# Side-chain replacements in a minibinder for XisI

The target is the XisI protein from Spirosoma.

Target sequence: MDTVSHYRQLIRHQLTEYASYSVGQPVRDDVVFDSDRDRYMLVSMGWDGLKHIVQPIIRIDIIDEKVWVQEDNTDRSVTDALVAAGIPKQAIVLGFHPEHLRQHTGYAVS

Starting binder sequence: RSFKGVLSKGRYYPPYSDNPDVDKALTAFGDLLTANPNMTEAEAEAIADRLIAKYGVTDDEDQDSVMAIVYRLWRDHKSAQ

Predicted complex (target, then binder):
């Protein structure tokens, strides 16, 4: 399996695990995967009383063979989970930080 | 103002503020974080309070943005080590 195909497998696995935590709840976290364009999302959907919830929780892109974490609005960092699963820190870009701050994170700048 | 207070409000990772004083505070924090790789959470929190004051970040939403983003930068730096 080539490197990018391995990243796709790891990303889909991790987001599926995150989605599993809300099974049976009125606000559910569901995955949306486009493997052809390498766009991966976890989205909260449902009703909290009268409040309609449609909210991106995690967005991960693969761009130029690097894993871009574009959104992670969780208390359990998906970046930590990806590193633990074997994605090297230098293959990860924290896209939710502007470029001039990424140098301070210890992950790749781009 | 504290990391726990800001994060307990159930806030999403906030968008970066277009207030240039917020960006100045975050840029200064990044430099201090890189200079002190063993910075503790308590030190990061105290530095954020000092930078909010230093750069005149008076709006409550902007102060919350600084605290949340500082916490995130600190945690990311620790995780990458």
């Amino acid at each position: 399996m080539d490197t990018v195909s391995h990243y796709r497998q790891l990303i889909r696995h991790q987001l599926t695990e995150y989605a599993s935590y809300s099974v049976g709840q009125p606000v559910r976290d569901d995955v949306v995967f486009d493997s052809d364009r390498d766009r991966y999302m976890l989205v909260s959907m449902g009703w909290d009383g009268l409040k309609h919830i449609v909210q991106p929780i995690i967005r991960i892109d693969i761009i130029d063979e690097k894993v871009w974490v574009q959104e992670d609005n969780t208390d359990r960092s998906v970046t930590d989970a990806l590193v633990a699963a074997g994605i090297p820190k230098q293959a990860i870009v924290l896209g939710f930080h502007p470029e001039h701050l990424r140098q301070h994170t210890g992950y790749a700048v781009s | 103002r504290s990391f726990k207070g800001v994060l307990s409000k159930g806030r999403y990772y906030p968008p970066y503020s277009d207030n240039p004083d917020v960006d100045k505070a975050l840029t200064a924090f990044g430099d201090l974080l890189t200079a002190n790789p063993n910075m503790t959470e308590a030190e990061a929190e105290a530095i954020a309070d000092r930078l909010i004051a230093k750069y005149g970040v008076t709006d409550d939403e902007d102060q919350d943005s600084v605290m949340a983003i500082v916490y995130r930068l600190w945690r990311d730096h620790k995780s990458a080590q």

All structures and binding effects described here are inferred by computation, and none has been observed experimentally.

## Candidate 1: D31E and H77K

Binder D31, in helix 2, grazes target H104, while H77, in helix 4, grazes target H104 and T105. Replacing both is predicted to stabilize the complex. E31 remains peripheral, but K77 hydrogen-bonds to the backbone of target H104. Lysine's reach may help, although neither replacement is tested alone. This candidate becomes the parent sequence, the best design so far and the basis for further replacements.

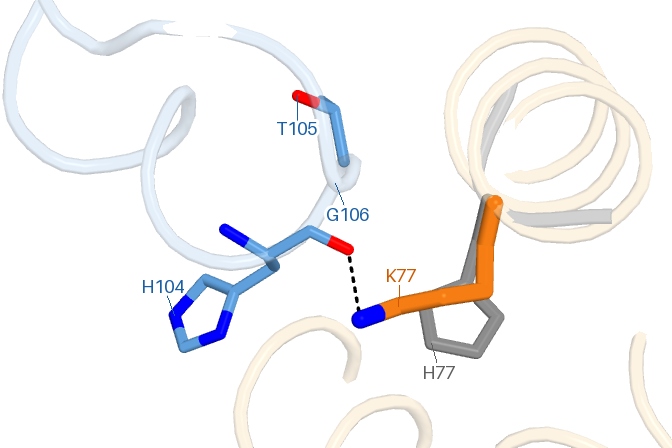
H77K beside target H104, T105 and G106, with the old side chain gray, the new one orange and target residues blue. Only one of the repeated predictions is pictured each time, with dashes for its possible hydrogen bonds; the text counts only contacts that most of the models share.

## Candidate 2: D23E, G30Q and R75G

In binder helix 2, D23 hydrogen-bonds to target H100 and the G30 backbone to target H104. Binder R75, in helix 4, brushes target T74 and S77. The modelled interaction gets far weaker, with no reliable bound arrangement. Glutamine may crowd the close approach to H104, or glycine may loosen helix 4, but the effects cannot be separated.

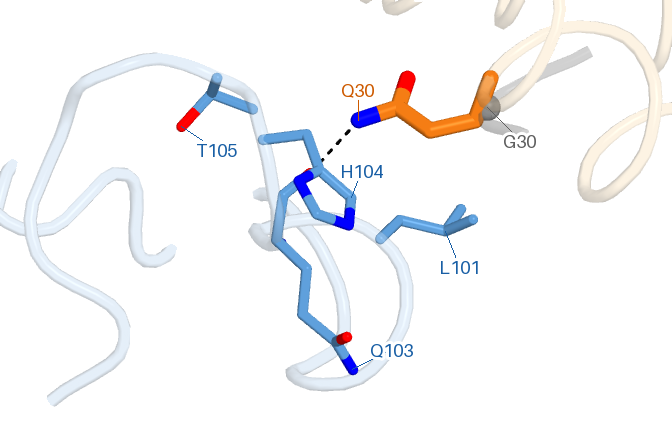
G30Q near target L101, Q103, H104 and T105.

## Candidate 3: Y16I

Y16, in a binder loop, hydrogen-bonds to target H97 and lies against H97, P98 and L101. Isoleucine here is computed to be unfavorable. Only the P98 contact survives, probably because the shorter side chain lacks tyrosine's broad ring and hydroxyl group.

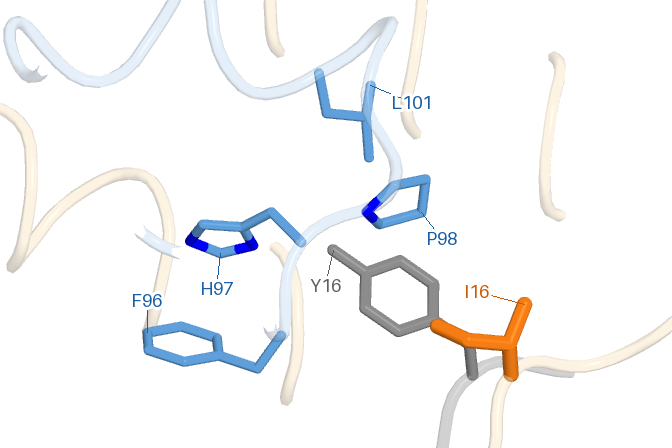
Y16I near target F96, H97, P98 and L101.

## Candidate 4: Y13D, L73V and A80K

Binder loop residue Y13 rests on target N73 and hydrogen-bonds to it through the backbone. In helix 4, L73 meets target H97 and L101, while A80 nestles against target G106 and Y107, its backbone bonded to K89. This candidate is expected to be a weaker binder.

D13 keeps the N73 contacts but brings negative charge near target E71. V73 retains only glancing contacts, and K80 loses those of alanine. Although new hydrogen bonds appear elsewhere, binder S79 trades target D80 for K89. Repulsion and poorer packing could both contribute.

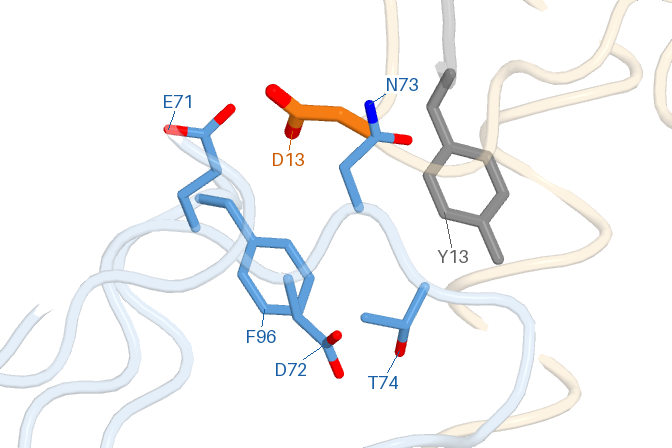
Y13D near target E71, N73 and F96.

## Candidate 5: P14Q

Binder loop residue P14 has no steady contact with the target. Glutamine is expected to help, and it enters the parent sequence. It makes no steady contact in this model either, so the gain may come indirectly from releasing proline's constraint on the loop.

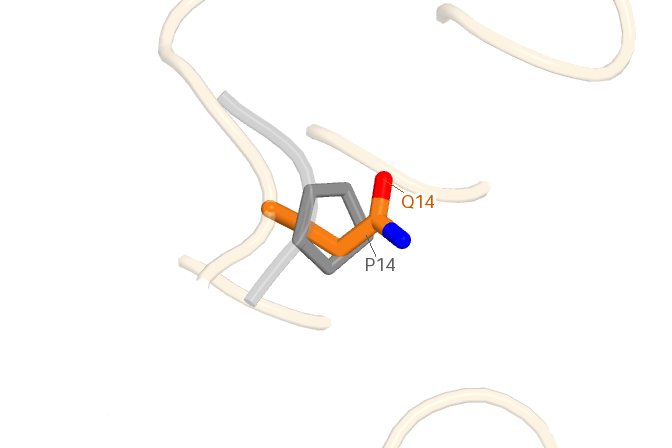
P14Q, with no target residue close enough to draw.

## Candidate 6: D76S

Binder D76, in helix 4, hydrogen-bonds to target H97 and sits against L94 and T105. Serine is predicted to destabilize the complex. It keeps H97 and T105 but no longer reaches L94. Binder R72 gains a salt bridge to target E71, while binder K77 loses its bond to target H104. In this setting, the smaller side chain may fill the site less well.

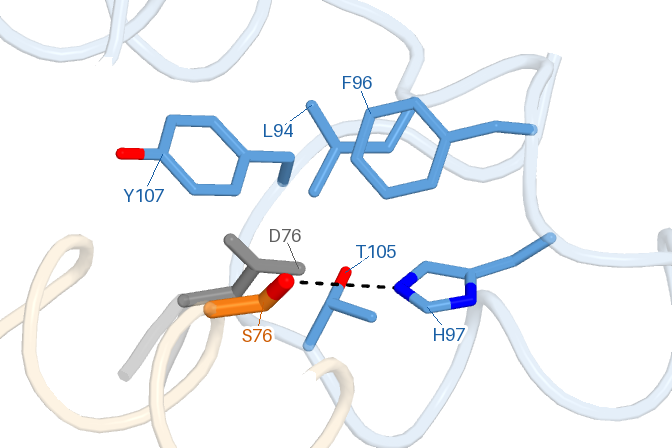
D76S among target L94, H97 and T105.

## Candidate 7: Y16D, L26I and T27Y

Binder Y16 engages target H97, P98 and L101. In helix 2, L26 also leans on target L101, and T27 skims H100 and L101. The combination is computed to be strongly unfavorable, and no dependable pose emerges. Losing the tyrosine ring plausibly contributes, as with Y16I, though the altered shapes in helix 2 may also matter.

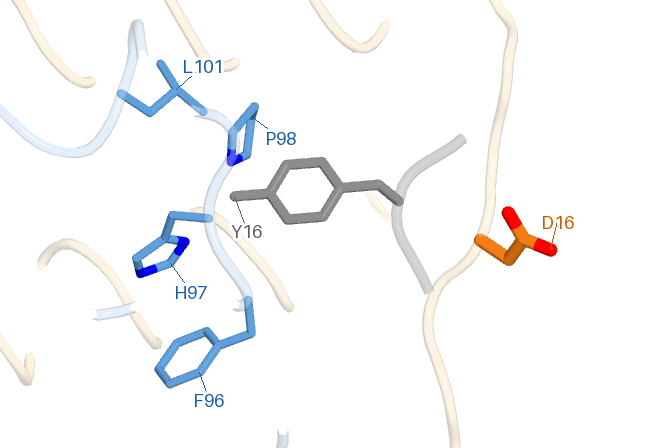
Y16D laid onto the parent sequence's pose, near target H97, P98 and L101.

## Candidate 8: S8K

S8, in binder helix 1, makes no lasting target contact. With lysine, the modelled interaction is essentially unchanged. The added charge finds no partner on the target, and the parent sequence keeps serine.

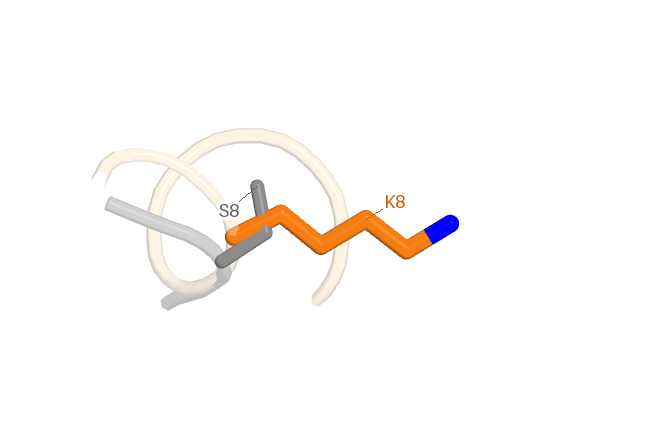
S8K, with no target residue within drawing range.

## Candidate 9: D60E

Binder D60 lies in helix 4, out of steady contact with the target. Glutamate is computed to be about neutral and is not retained. It preserves the charge and likewise stays clear of the interface.

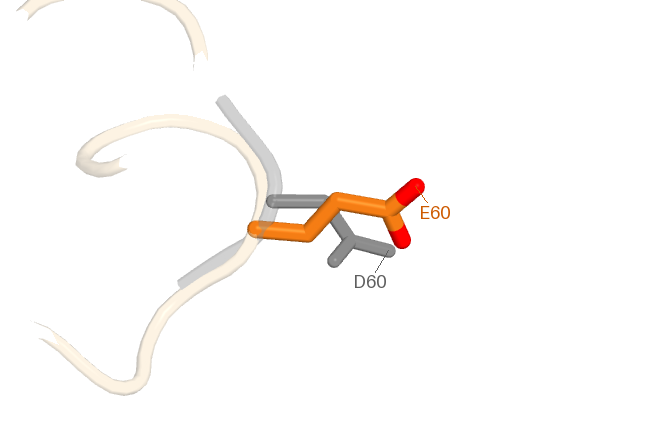
D60E, with no target residue near enough to show.

## Candidate 10: E31R

Binder E31 only grazes target H104. Reversing its charge is expected neither to help nor to hurt, so glutamate stays. R31 is equally peripheral, suggesting that charge matters little here. Binder K77 loses its bond to the target H104 backbone, which therefore seems dispensable.

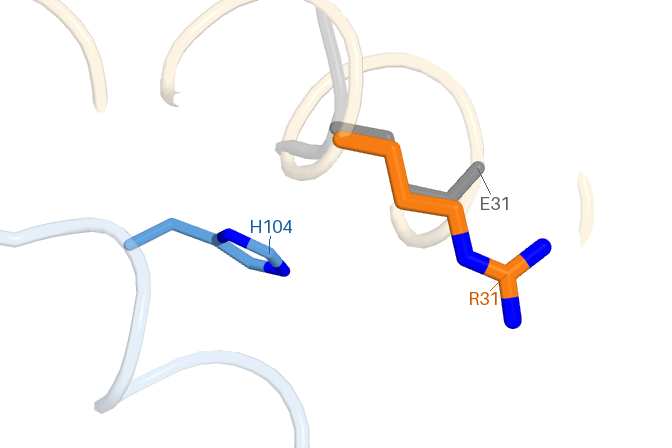
E31R beside target H104.

## Candidate 11: A68L

A68, in binder helix 4, has no persistent target contact. Leucine is predicted to stabilize the complex and joins the parent sequence.

L68 makes no such contact itself, but the binder's loop gains several. R11 meets target I57 and forms a backbone hydrogen bond to N73, and Y12 settles against target S44. Binder R72 leaves target H97. The larger hydrophobic side chain may position the loop through packing within the binder.

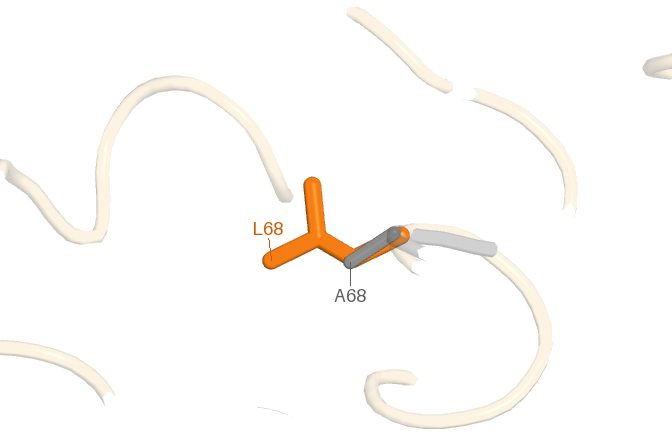
A68L, with no target residue close enough to include.

## Candidate 12: D60E and D76S

Binder D60 is away from the interface, whereas D76 contacts target L94, H97 and T105. With both replaced, the modelled interaction gets weaker. S76 again gives up L94 as binder R72 pairs with target E71. Binder Y16 loses target H97, and binder R11 loses its bond to target N73. The earlier single replacements point to serine as the likelier cause.

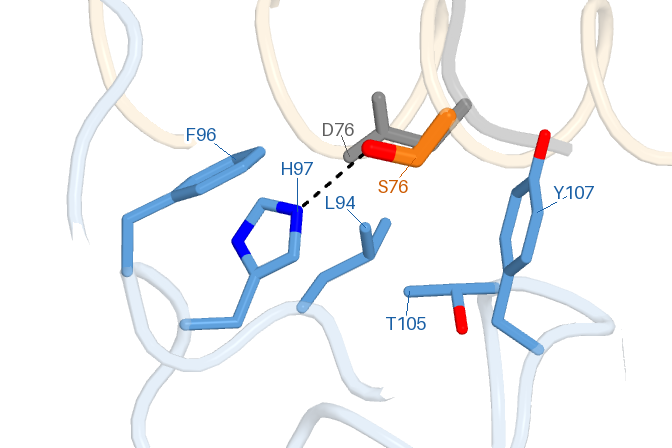
D76S near target L94, F96, H97 and T105.

## Candidate 13: P15G, I69L and D76S

Neither P15 in the binder's loop nor I69 in helix 4 steadily touches the target, while D76 contacts target L94, H97 and T105. This candidate is expected to be a stronger binder, and all three replacements pass into the parent sequence.

G15 and L69 make no steady contacts, and S76 keeps only H97 and T105. Binder Y16 shifts its hydrogen bond from target H97 to E71, binder Q14 loses a bond it had acquired to E71, and binder R72 forms its salt bridge there. Since serine alone is predicted to hurt, added loop freedom or altered internal packing may offset its cost. No replacement can be credited individually.

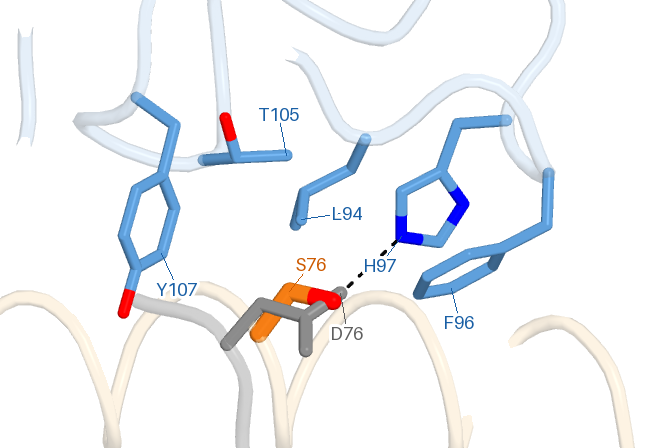
D76S beside target L94, H97, T105 and Y107.

## Candidate 14: R11K and S79T

Binder loop residue R11 forms a salt bridge with target D29 and lies against I57. Binder S79, in helix 4, hydrogen-bonds to target D80. These conservative replacements are expected to hurt. K11 preserves both contacts and adds target N73. T79 merely touches D80 and bonds instead to target Y107, as does the binder A80 backbone. Losing the D80 bond may outweigh these gains, though lysine could share responsibility.

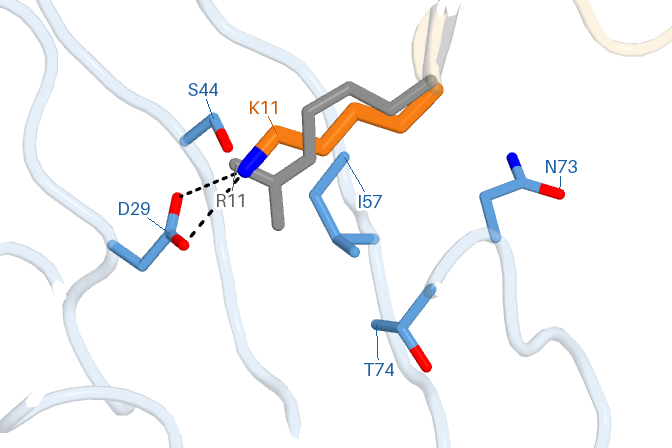
R11K near target D29, I57 and N73.

## Candidate 15: R11Y, L73V and A80R

Binder R11 pairs with target D29, L73 rests on target H97 and L101, and A80 fits against target G106 and Y107 while bonding to K89. The replacements are predicted to destabilize the complex severely, leaving no credible pose. Tyrosine cannot form the salt bridge, valine has less reach, and arginine may be too large for alanine's place. Any of these could contribute.

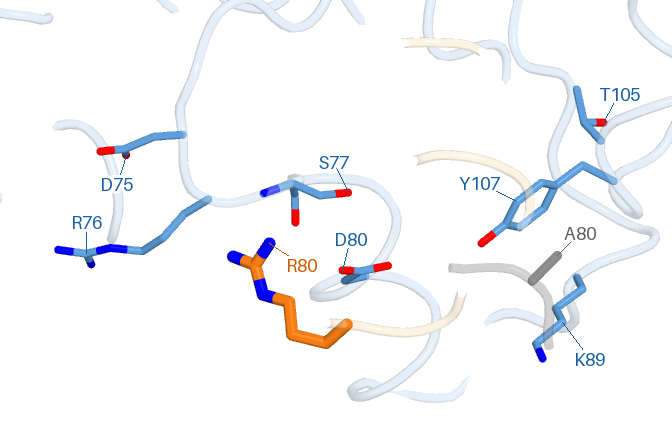
A80R laid onto the parent sequence's pose, near target D80, K89 and Y107.

## Candidate 16: S79R

Binder S79 hydrogen-bonds to target D80. Arginine is computed to be unfavorable. R79 lies against target S77 and D80 without forming a salt bridge, although binder R75 gains a bond to the target D75 backbone. As with threonine, the D80 hydrogen bond disappears, suggesting that serine's geometry matters more than complementary charge.

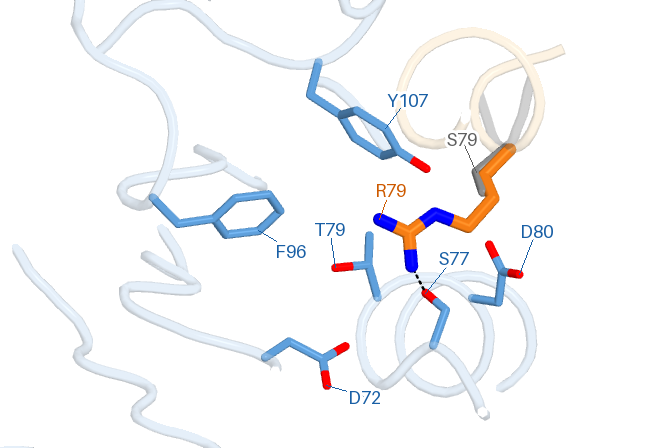
S79R near target S77, D80 and Y107.

## Candidate 17: R11H, Y12V and G30L

Binder R11 contacts target D29 and I57, and Y12 spreads across the target's strand residues S44, I53, Q55 and I57. The binder G30 backbone bonds to target H104. A much weaker binder is expected, and its placement cannot be modelled with confidence. Possible causes include a lost salt bridge, reduced coverage of the strands and crowding near H104.

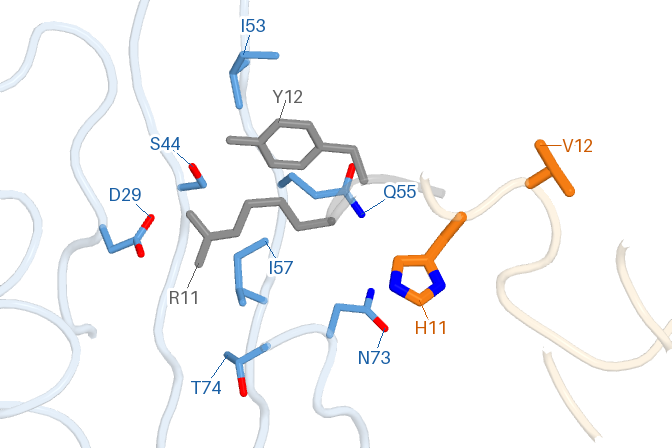
R11H and Y12V laid onto the parent sequence's pose, near target D29, S44, I53, Q55 and I57.

## What the predictions favor against XisI

Candidate 13 is the best design overall, carrying P14Q, P15G, D31E, A68L, I69L, D76S and H77K. It is predicted to be a far stronger binder than the starting design, with a confidently modelled interface.

Final binder sequence: RSFKGVLSKGRYYQGYSDNPDVDKALTAFGELLTANPNMTEAEAEAIADRLIAKYGVTDDEDQDSVMLLVYRLWRSKKSAQ

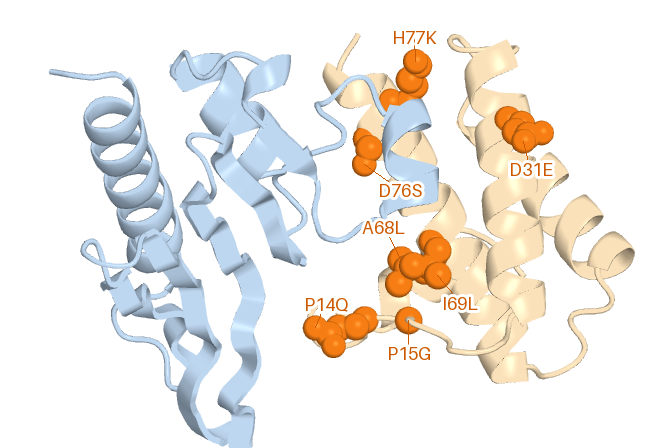
The final complex, with the target pale blue, the binder pale orange and side chains that differ from the start as orange spheres.

In the binder's loop, the predictions favor R11 opposite target D29, aromatic Y12 across the target's strands, and tyrosine at 16, which bonds to target E71. In helix 2, polar D23, T27 and T34 and the backbone of small G30 bond to target H100 and H104. Binder L26 and L73 supply hydrophobic contact with target L101.

Along helix 4, binder R72 and R75 pair with target E71 and D80. Position 76 offers a small polar partner for target H97, with serine favored only alongside G15 and L69. Binder S79 bonds to target D80, and compact A80 fits against target G106 and Y107. Outside the contact surface, Q14 and L68 are each expected to help indirectly.

The predictions argue against isoleucine at binder position 16 and arginine at 79. With less certainty, because the replacements come in groups, they also discourage bulk at 30 or 80, smaller side chains at 12 or 73, replacing R11, and an acidic residue at 13 near target E71.